Student: The target is a DUF1799 domain-containing protein from Gammaproteobacteria.

Target sequence: MIDKIAGQKSDAPDIQPGNEITVRLFFSVATQWLWVNSGFSSTRVGLNYPAVDVRAKTKPDYLALQPEQQEWVWDGIQRMEAAALKVWNSKD

Starting minibinder: QLSKEEILNSPKFQKILKLLMAAFEDDEDDEDIDDEEEDEIIEEFKEEFSELGVKPPKSNKGSKKKFRKKLFKAAVNNPDKFLKVLQ

A model of the two together, with the target as the first chain:
């Protein structure tokens, strides 16, 4: 049922609920980065997704999401992961 | 002193989430946050952002995009300090 709001107006832009949960989850797992060490450097290569999954399943707001919205959270985590890797691994 | 979970769920942090989500969603389109709402959040937390080393933006879109990216960079470089300053 997606036509129930045709007559309603809203002045404020809506933020998708999954995006708030995504950002909150991302920062709650800031210690769960995987590293690759070479003899002279250490580089983050990605998140420990099994650990992130365990943390997400402890959060009631994530569990209350519909399955489609849960997929948005995981897509968002991957995008934030890529953005963070770009920050750390950027040349400049 | 608030715990990490208490900070992440606070109304104060929810406003900051809007700025971080705008930086996160900037790959293809810049129209995710209202300029007036962004200005209100920046004014409300300008001292906190200054503590993080993030200067307030000018009123143009280019400066606001750079500001949001610098804020995100500060957050990922030192998450504990970021959360503590915004508690």
């Amino acid at each position: 049922m997606i036509d129930k709001i045709a007559g309603q107006k809203s002045d404020a832009p809506d933020i998708q609920p999954g995006n708030e949960i995504t950002v909150r989850l991302f920062f709650s797992v800031a210690t769960q980065w995987l590293w690759v060490n070479s003899g002279f450097s250490s580089t983050r290569v990605g998140l420990n997704y099994p650990a992130v999954d365990v943390r997400a399943k402890t959060k009631p707001d994530y569990l209350a999401l519909q399955p489609e919205q849960q997929e948005w959270v995981w897509d968002g985590i991957q995008r934030m992961e890529a953005a963070a890797l770009k920050v750390w691994n950027s040349k400049d | 002193q608030l715990s990490k979970e208490e900070i992440l769920n606070s109304p104060k942090f929810q406003k900051i989430l809007k700025l971080l989500m705008a930086a996160f969603e900037d790959d293809e389109d810049d129209e995710d946050i209202d300029d007036e709402e962004e200005d209100e959040i920046i004014e409300e937390f300008k001292e906190e952002f200054s503590e993080l080393g993030v200067k307030p933006p000018k009123s143009n879109k280019g400066s606001k995009k750079k500001f949001r990216k610098k804020l995100f960079k500060a957050a990922v470089n030192n998450p504990d300090k970021f959360l503590k300053v915004l508690q």

All structures and binding effects here are predicted by computation, not measured in a laboratory.

The first step makes two swaps in the binder, E5P and L17E. What happens?

Tutor: Predicted affinity decreases sharply. Binder E5 forms a salt bridge with target K59, and L17 rests against target E20 and V23. The variant has no reliable placement, so its contacts are unknown, but proline cannot keep that bridge, and E17 may repel target E20. The starting design remains the template, the best so far, on which each step builds.

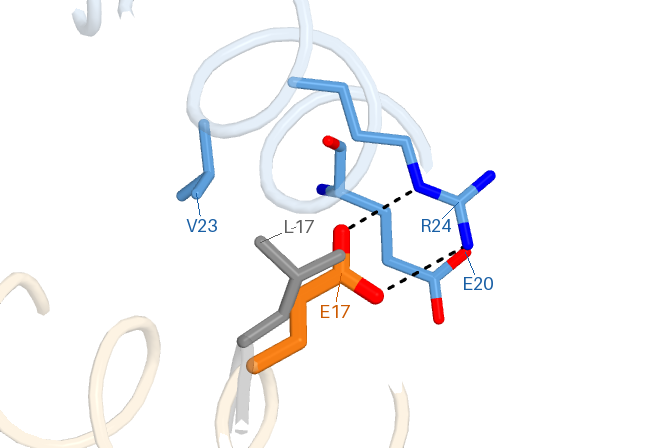
L17E near target E20, V23 and R24, with the old side chain gray, the new one orange and target residues blue. Dashes in these pictures mark polar contacts in a single prediction; the text goes by what most predictions agree on, which may be fewer bonds.

Student: What about L8M with F24E?

Tutor: The pair is expected to hurt. In the first helix, L8 lies against target R24 and S28 and makes a backbone hydrogen bond to R24. In the second, F24 covers target R79 and M80. No dependable pose emerges, though glutamate could be a poor substitute for a ring beside methionine.

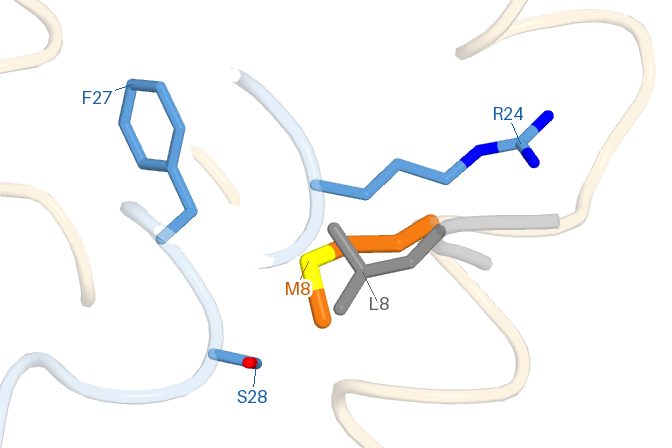
L8M with target R24, F27 and S28.

Student: And L17K, M21F, K73W and V76I?

Tutor: That variant is much less likely to bind, by the model. Besides L17, it alters M21, which touches target N19 and V23; K73, on target V87; and V76, on target A84, V87 and W88. Extra bulk may crowd these sites, but the binder's position is too uncertain to tell.

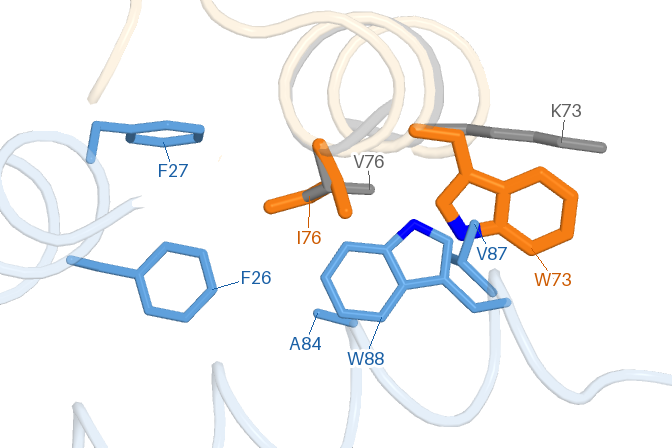
V76I and K73W overlaid on the template's pose, with target F26, F27, A84, V87 and W88.

Student: Next come E5A, L8F, A75G and P79V.

Tutor: The modelled interaction gets far weaker, with no trustworthy pose. Alanine cannot pair with target K59, and glycine removes the methyl group that A75 sets against target F27. The L8 contacts and P79's contact with target A30 may suffer too.

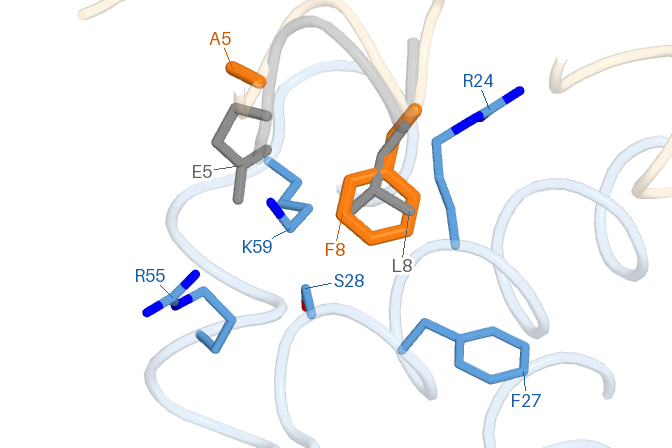
L8F and E5A overlaid on the template's pose, with target R24, F27, S28, R55 and K59.

Student: How do L20F, K73Y, A75V and N77D fare?

Tutor: They are predicted to be strongly deleterious. L20 and A75 both meet target F27, so enlarging both might overfill that space. N77's hydrogen bond to target W88 and K73's contact with target V87 are also at stake. Without a settled pose, these remain guesses.

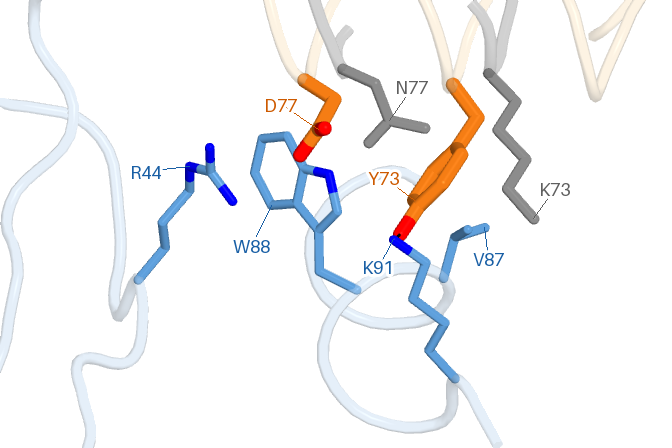
K73Y and N77D with target R44, V87, W88 and K91.

Student: Suppose we take L8D, L20R, D34K and F72Y.

Tutor: Predicted affinity drops steeply, and the binder again finds no convincing position. Two contacting leucines become charged, plausibly a poor trade. F72 gains a hydroxyl where it faces the nonpolar target residues A83, A84 and V87. D34 has no stable contact to lose.

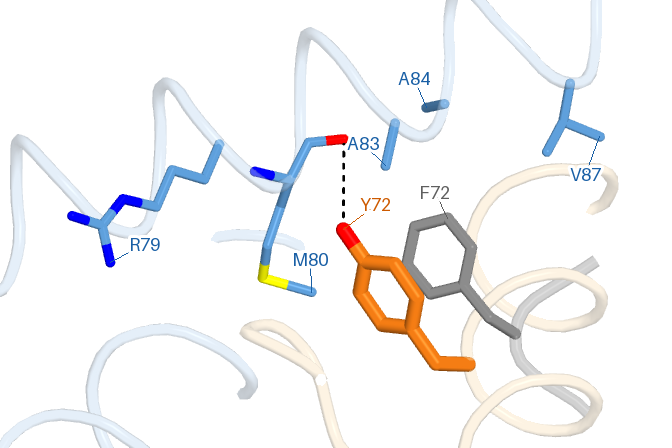
F72Y with target R79, M80, A83, A84 and V87.

Student: What do E5G, L8M, F72L and A75S do?

Tutor: They are expected to hurt badly. The new contacts cannot be trusted, but the swaps remove the charge facing target K59, take the ring off the target's A83 patch and put a polar group where alanine meets target F27. Any of these could matter.

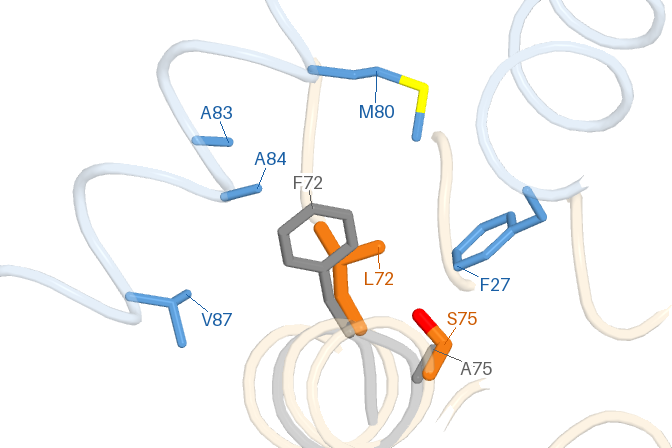
F72L and A75S overlaid on the template's pose, with target F27, M80, A83, A84 and V87.

Student: And Q14L, D34Y, V76F and N77F?

Tutor: Binding is less likely, by the model, and the pose is unresolved. Q14 only grazes target R24, so the fourth helix is the likelier source of trouble: F76 is much larger than valine, and F77's side chain cannot hydrogen-bond to target W88.

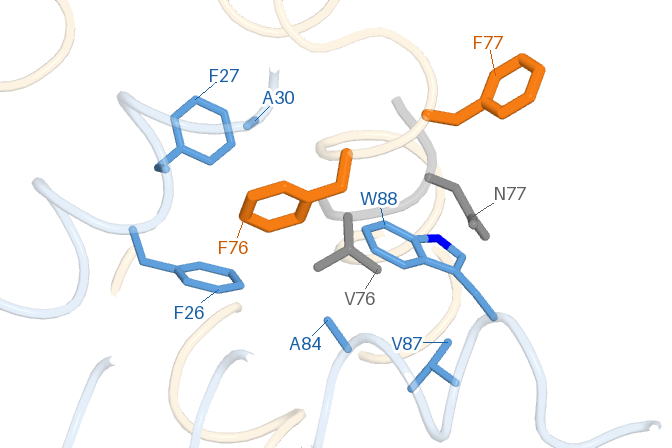
V76F and N77F with target F26, F27, A30, A84, V87 and W88.

Student: What if L8K accompanies F24E?

Tutor: The modelled interaction becomes much weaker. Neither F24E variant has a reliable pose, but this one fares worse than the one with L8M. That suggests position 8, beside the positive target R24, tolerates methionine better than lysine. The template is still the starting design.

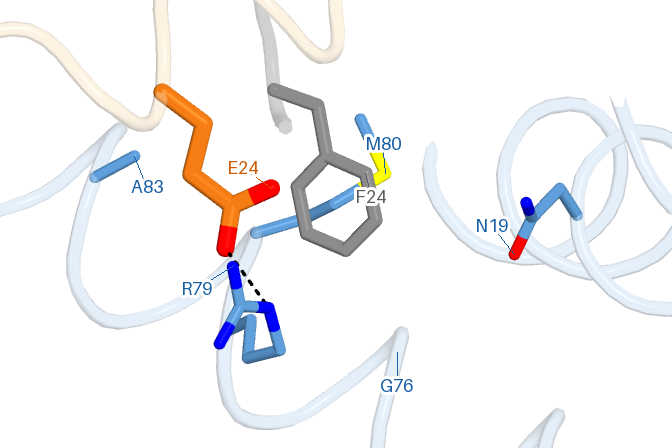
F24E with target N19, G76, R79, M80 and A83.

Student: Now L17I with K84S?

Tutor: Predicted affinity increases, and this becomes the template. I17 meets target E20 and V23 just as leucine does, while position 84 has no lasting contact before or after. Isoleucine's branching may fit better, but the contacts don't explain the gain, and either swap could be responsible.

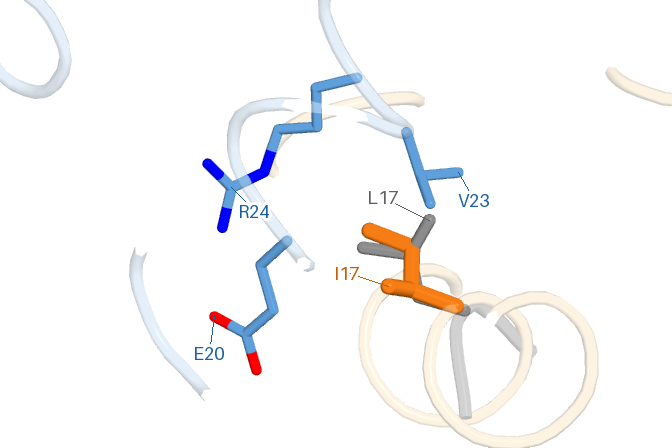
L17I with target E20, V23 and R24.

Student: What follows from K18R and F24Y?

Tutor: They are predicted to be neutral, so the template stays. Position 18 remains out of steady contact. F24, now on target M80 and A83, gives way to a tyrosine on target R79 and M80, and binder E25 gains a salt bridge with R79. Keeping an aromatic ring may be what makes this tolerable.

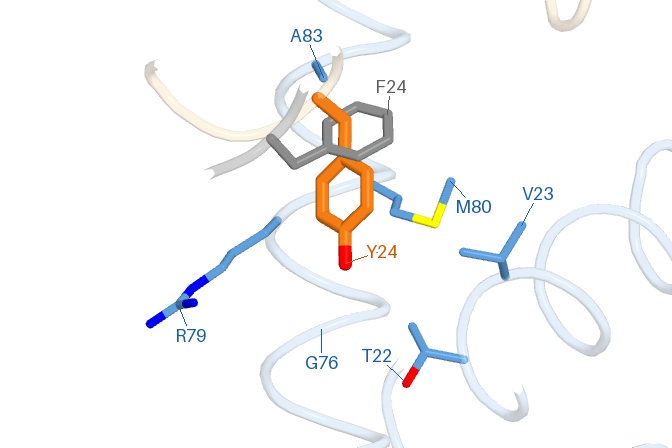
F24Y with target T22, V23, G76, R79, M80 and A83.

Student: How about Q14S, E25M, D30Y and E51K?

Tutor: The set is expected to help, and it is carried forward. Two acidic loop residues without stable contacts are replaced: M25 now lies against target R79, and Y30 brushes target I15. Position 14 trades a light touch on target R24 for one on E20, while 51 stays unengaged. Methionine may suit arginine's hydrocarbon stem, though no swap is isolated.

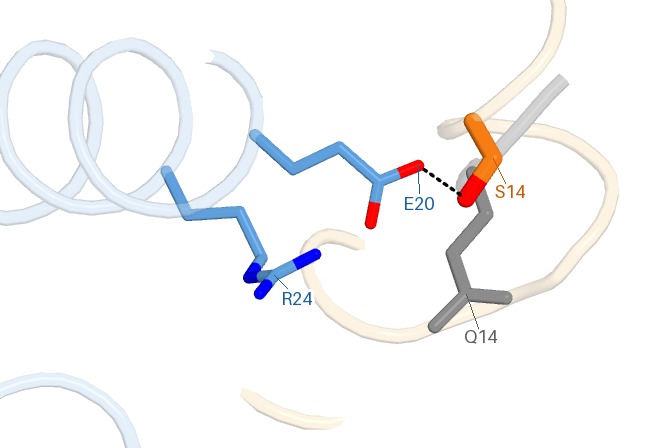
Q14S with target E20 and R24.

Student: Then E38F, E43S, G62E and K70A?

Tutor: The design is more likely to bind, by the model, and becomes the template. None of these positions holds a target contact, before or after. Elsewhere, F24 reaches target V23 as M21 leaves it, and E31 gains a backbone hydrogen bond to target Q16. The effect may be indirect, since replacing glycine or introducing alanine can steady a helix.

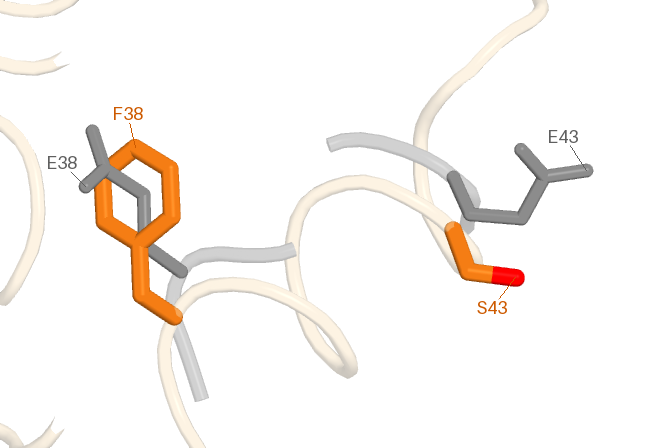
E38F and E43S, with no target residue close enough to be drawn.

Student: What comes of F13L and I17L?

Tutor: Predicted affinity falls sharply. F13's light contact with target V23 and F27 disappears, and L17 lies on target V23 and R24 instead of E20 and V23. Despite new contacts, including a hydrogen bond from S14 to target E20, the binder loses its F24 contact and D29 salt bridge with target R79, and E31's bond to target Q16. This fits a preference for isoleucine, but F13L could equally be the cause.

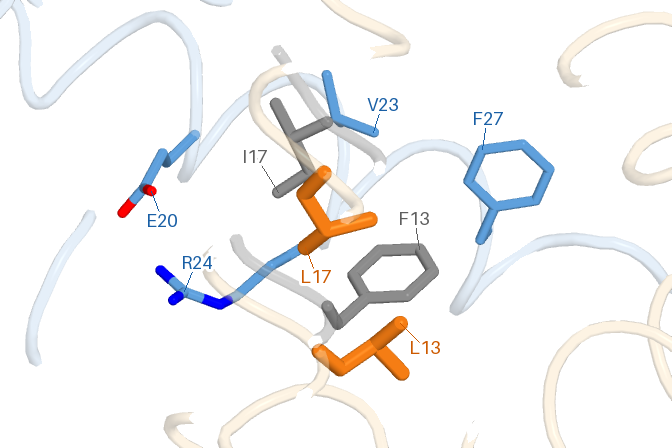
I17L and F13L with target E20, V23, R24 and F27.

Student: And F72L with V76W?

Tutor: The modelled interaction gets much weaker. L72 loses the ring's hold on target A83, A84 and V87. W76 keeps valine's partners, adding target A83 and a backbone hydrogen bond to W88. But the binder shifts, and the same links to target R79 and Q16 go. Tryptophan may gain contacts locally while displacing the rest.

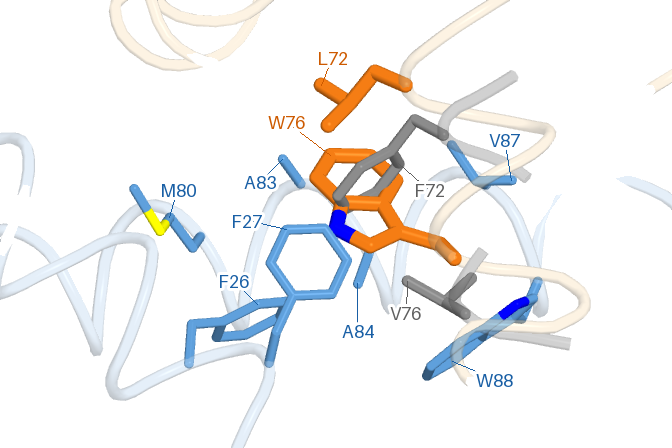
V76W and F72L with target F26, F27, M80, A83, A84, V87 and W88.

Student: What about L8K with K73R?

Tutor: The combination is predicted to be highly deleterious. R73 keeps its contact with target V87 and adds a hydrogen bond to that backbone. K8 stays on target F27 and hydrogen-bonds to S28, but loses leucine's contacts with target R24 and comes near the positive R55. Repulsion is a plausible cause, consistent with the earlier L8K result.

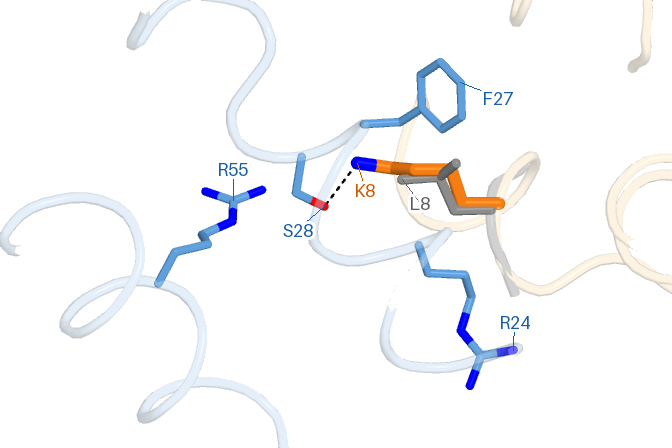
L8K with target R24, F27, S28 and R55.

Student: How do M21P and F72Y turn out?

Tutor: They are expected to hurt severely. P21 gives up methionine's contact with target N19 and may distort the second helix. Y72 leaves target V87, reaches F26, F27 and M80, and hydrogen-bonds to M80's backbone. The binder moves, pulling L8 off target F27, and F24 off target V23 and M80. Either swap could drive that movement.

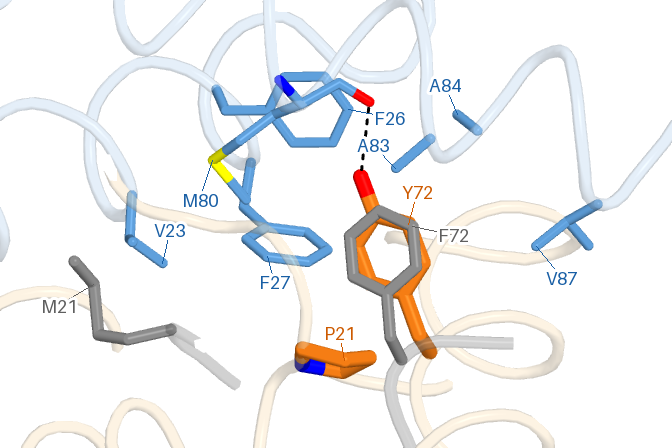
F72Y and M21P with target V23, F26, F27, M80, A83, A84 and V87.

Student: And L8Y, L20E, F24Q and K73N?

Tutor: Binding is far less likely, by the model. Y8 and N73 keep their predecessors' partners. E20 still meets target F27, but now sets a charge against a nonpolar ring. Q24 only skims target R79, M80 and A83, and the pose shifts, breaking D29's bridge to R79. Lost hydrophobic packing seems a reasonable explanation.

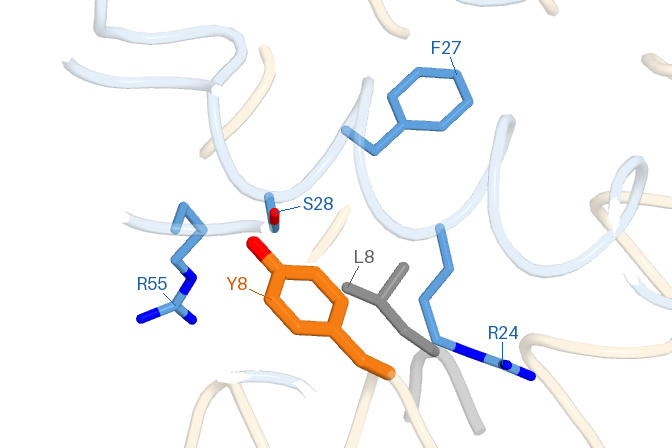
L8Y with target R24, F27, S28 and R55.

Student: What happens with S14L, K46E, N77T and N78D?

Tutor: Predicted affinity decreases greatly. In this template S14 hydrogen-bonds to target R24, whereas L14 simply leans on target E20. T77 loses asparagine's hydrogen bond to target W88, and positions 46 and 78 stay unengaged. V76 gains a backbone bond to W88, but D29's bridge to target R79 goes. The lost polar links may outweigh the gains.

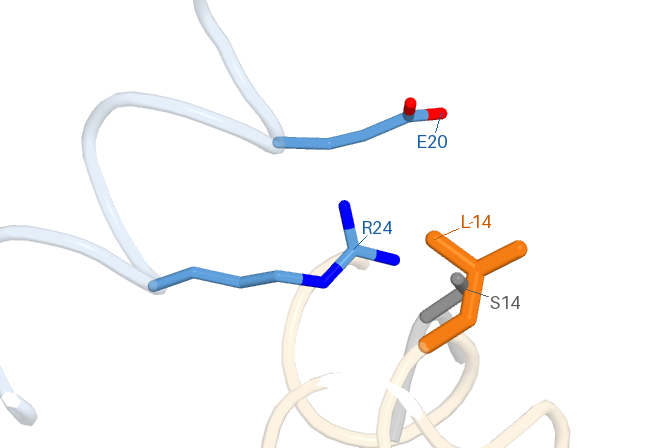
S14L with target E20 and R24.

Student: Which design is best overall?

Tutor: The template carrying L17I and K84S; Q14S, E25M, D30Y and E51K; and E38F, E43S, G62E and K70A. Its modelled interaction is far stronger than the starting design's, and the interface is predicted with confidence.

Final sequence: QLSKEEILNSPKFSKIIKLLMAAFMDDEDYEDIDDEEFDEIISEFKEEFSKLGVKPPKSNKESKKKFRKALFKAAVNNPDKFLSVLQ

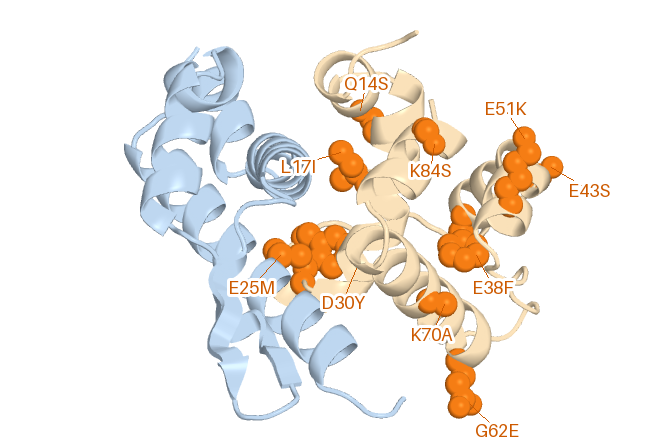
The whole final complex, with the target pale blue, the binder pale orange and side chains that differ from the start as orange spheres.

Student: So what does this target want from a binder?

Tutor: The predictions favor a hydrophobic core with closely matched side chains. Binder L8, L20 and small A75 surround target F27. I17 and an aromatic residue at 24 cover target V23, with the ring also reaching M80. F72 and compact V76 cover the target's helix from A83 to W88.

Around that core, they favor polar partners: binder E5 for target K59, S14 for target R24, N77 for target W88, and the acidic D26 and D29 for target R79, with M25 alongside.

They disfavor charge at binder positions 8, 17 and 20, proline at 5 or 21, losing the ring at 24 or 72, tyrosine at 72 and extra bulk at 76. Since every step combines swaps, these preferences are inferences rather than separately established effects.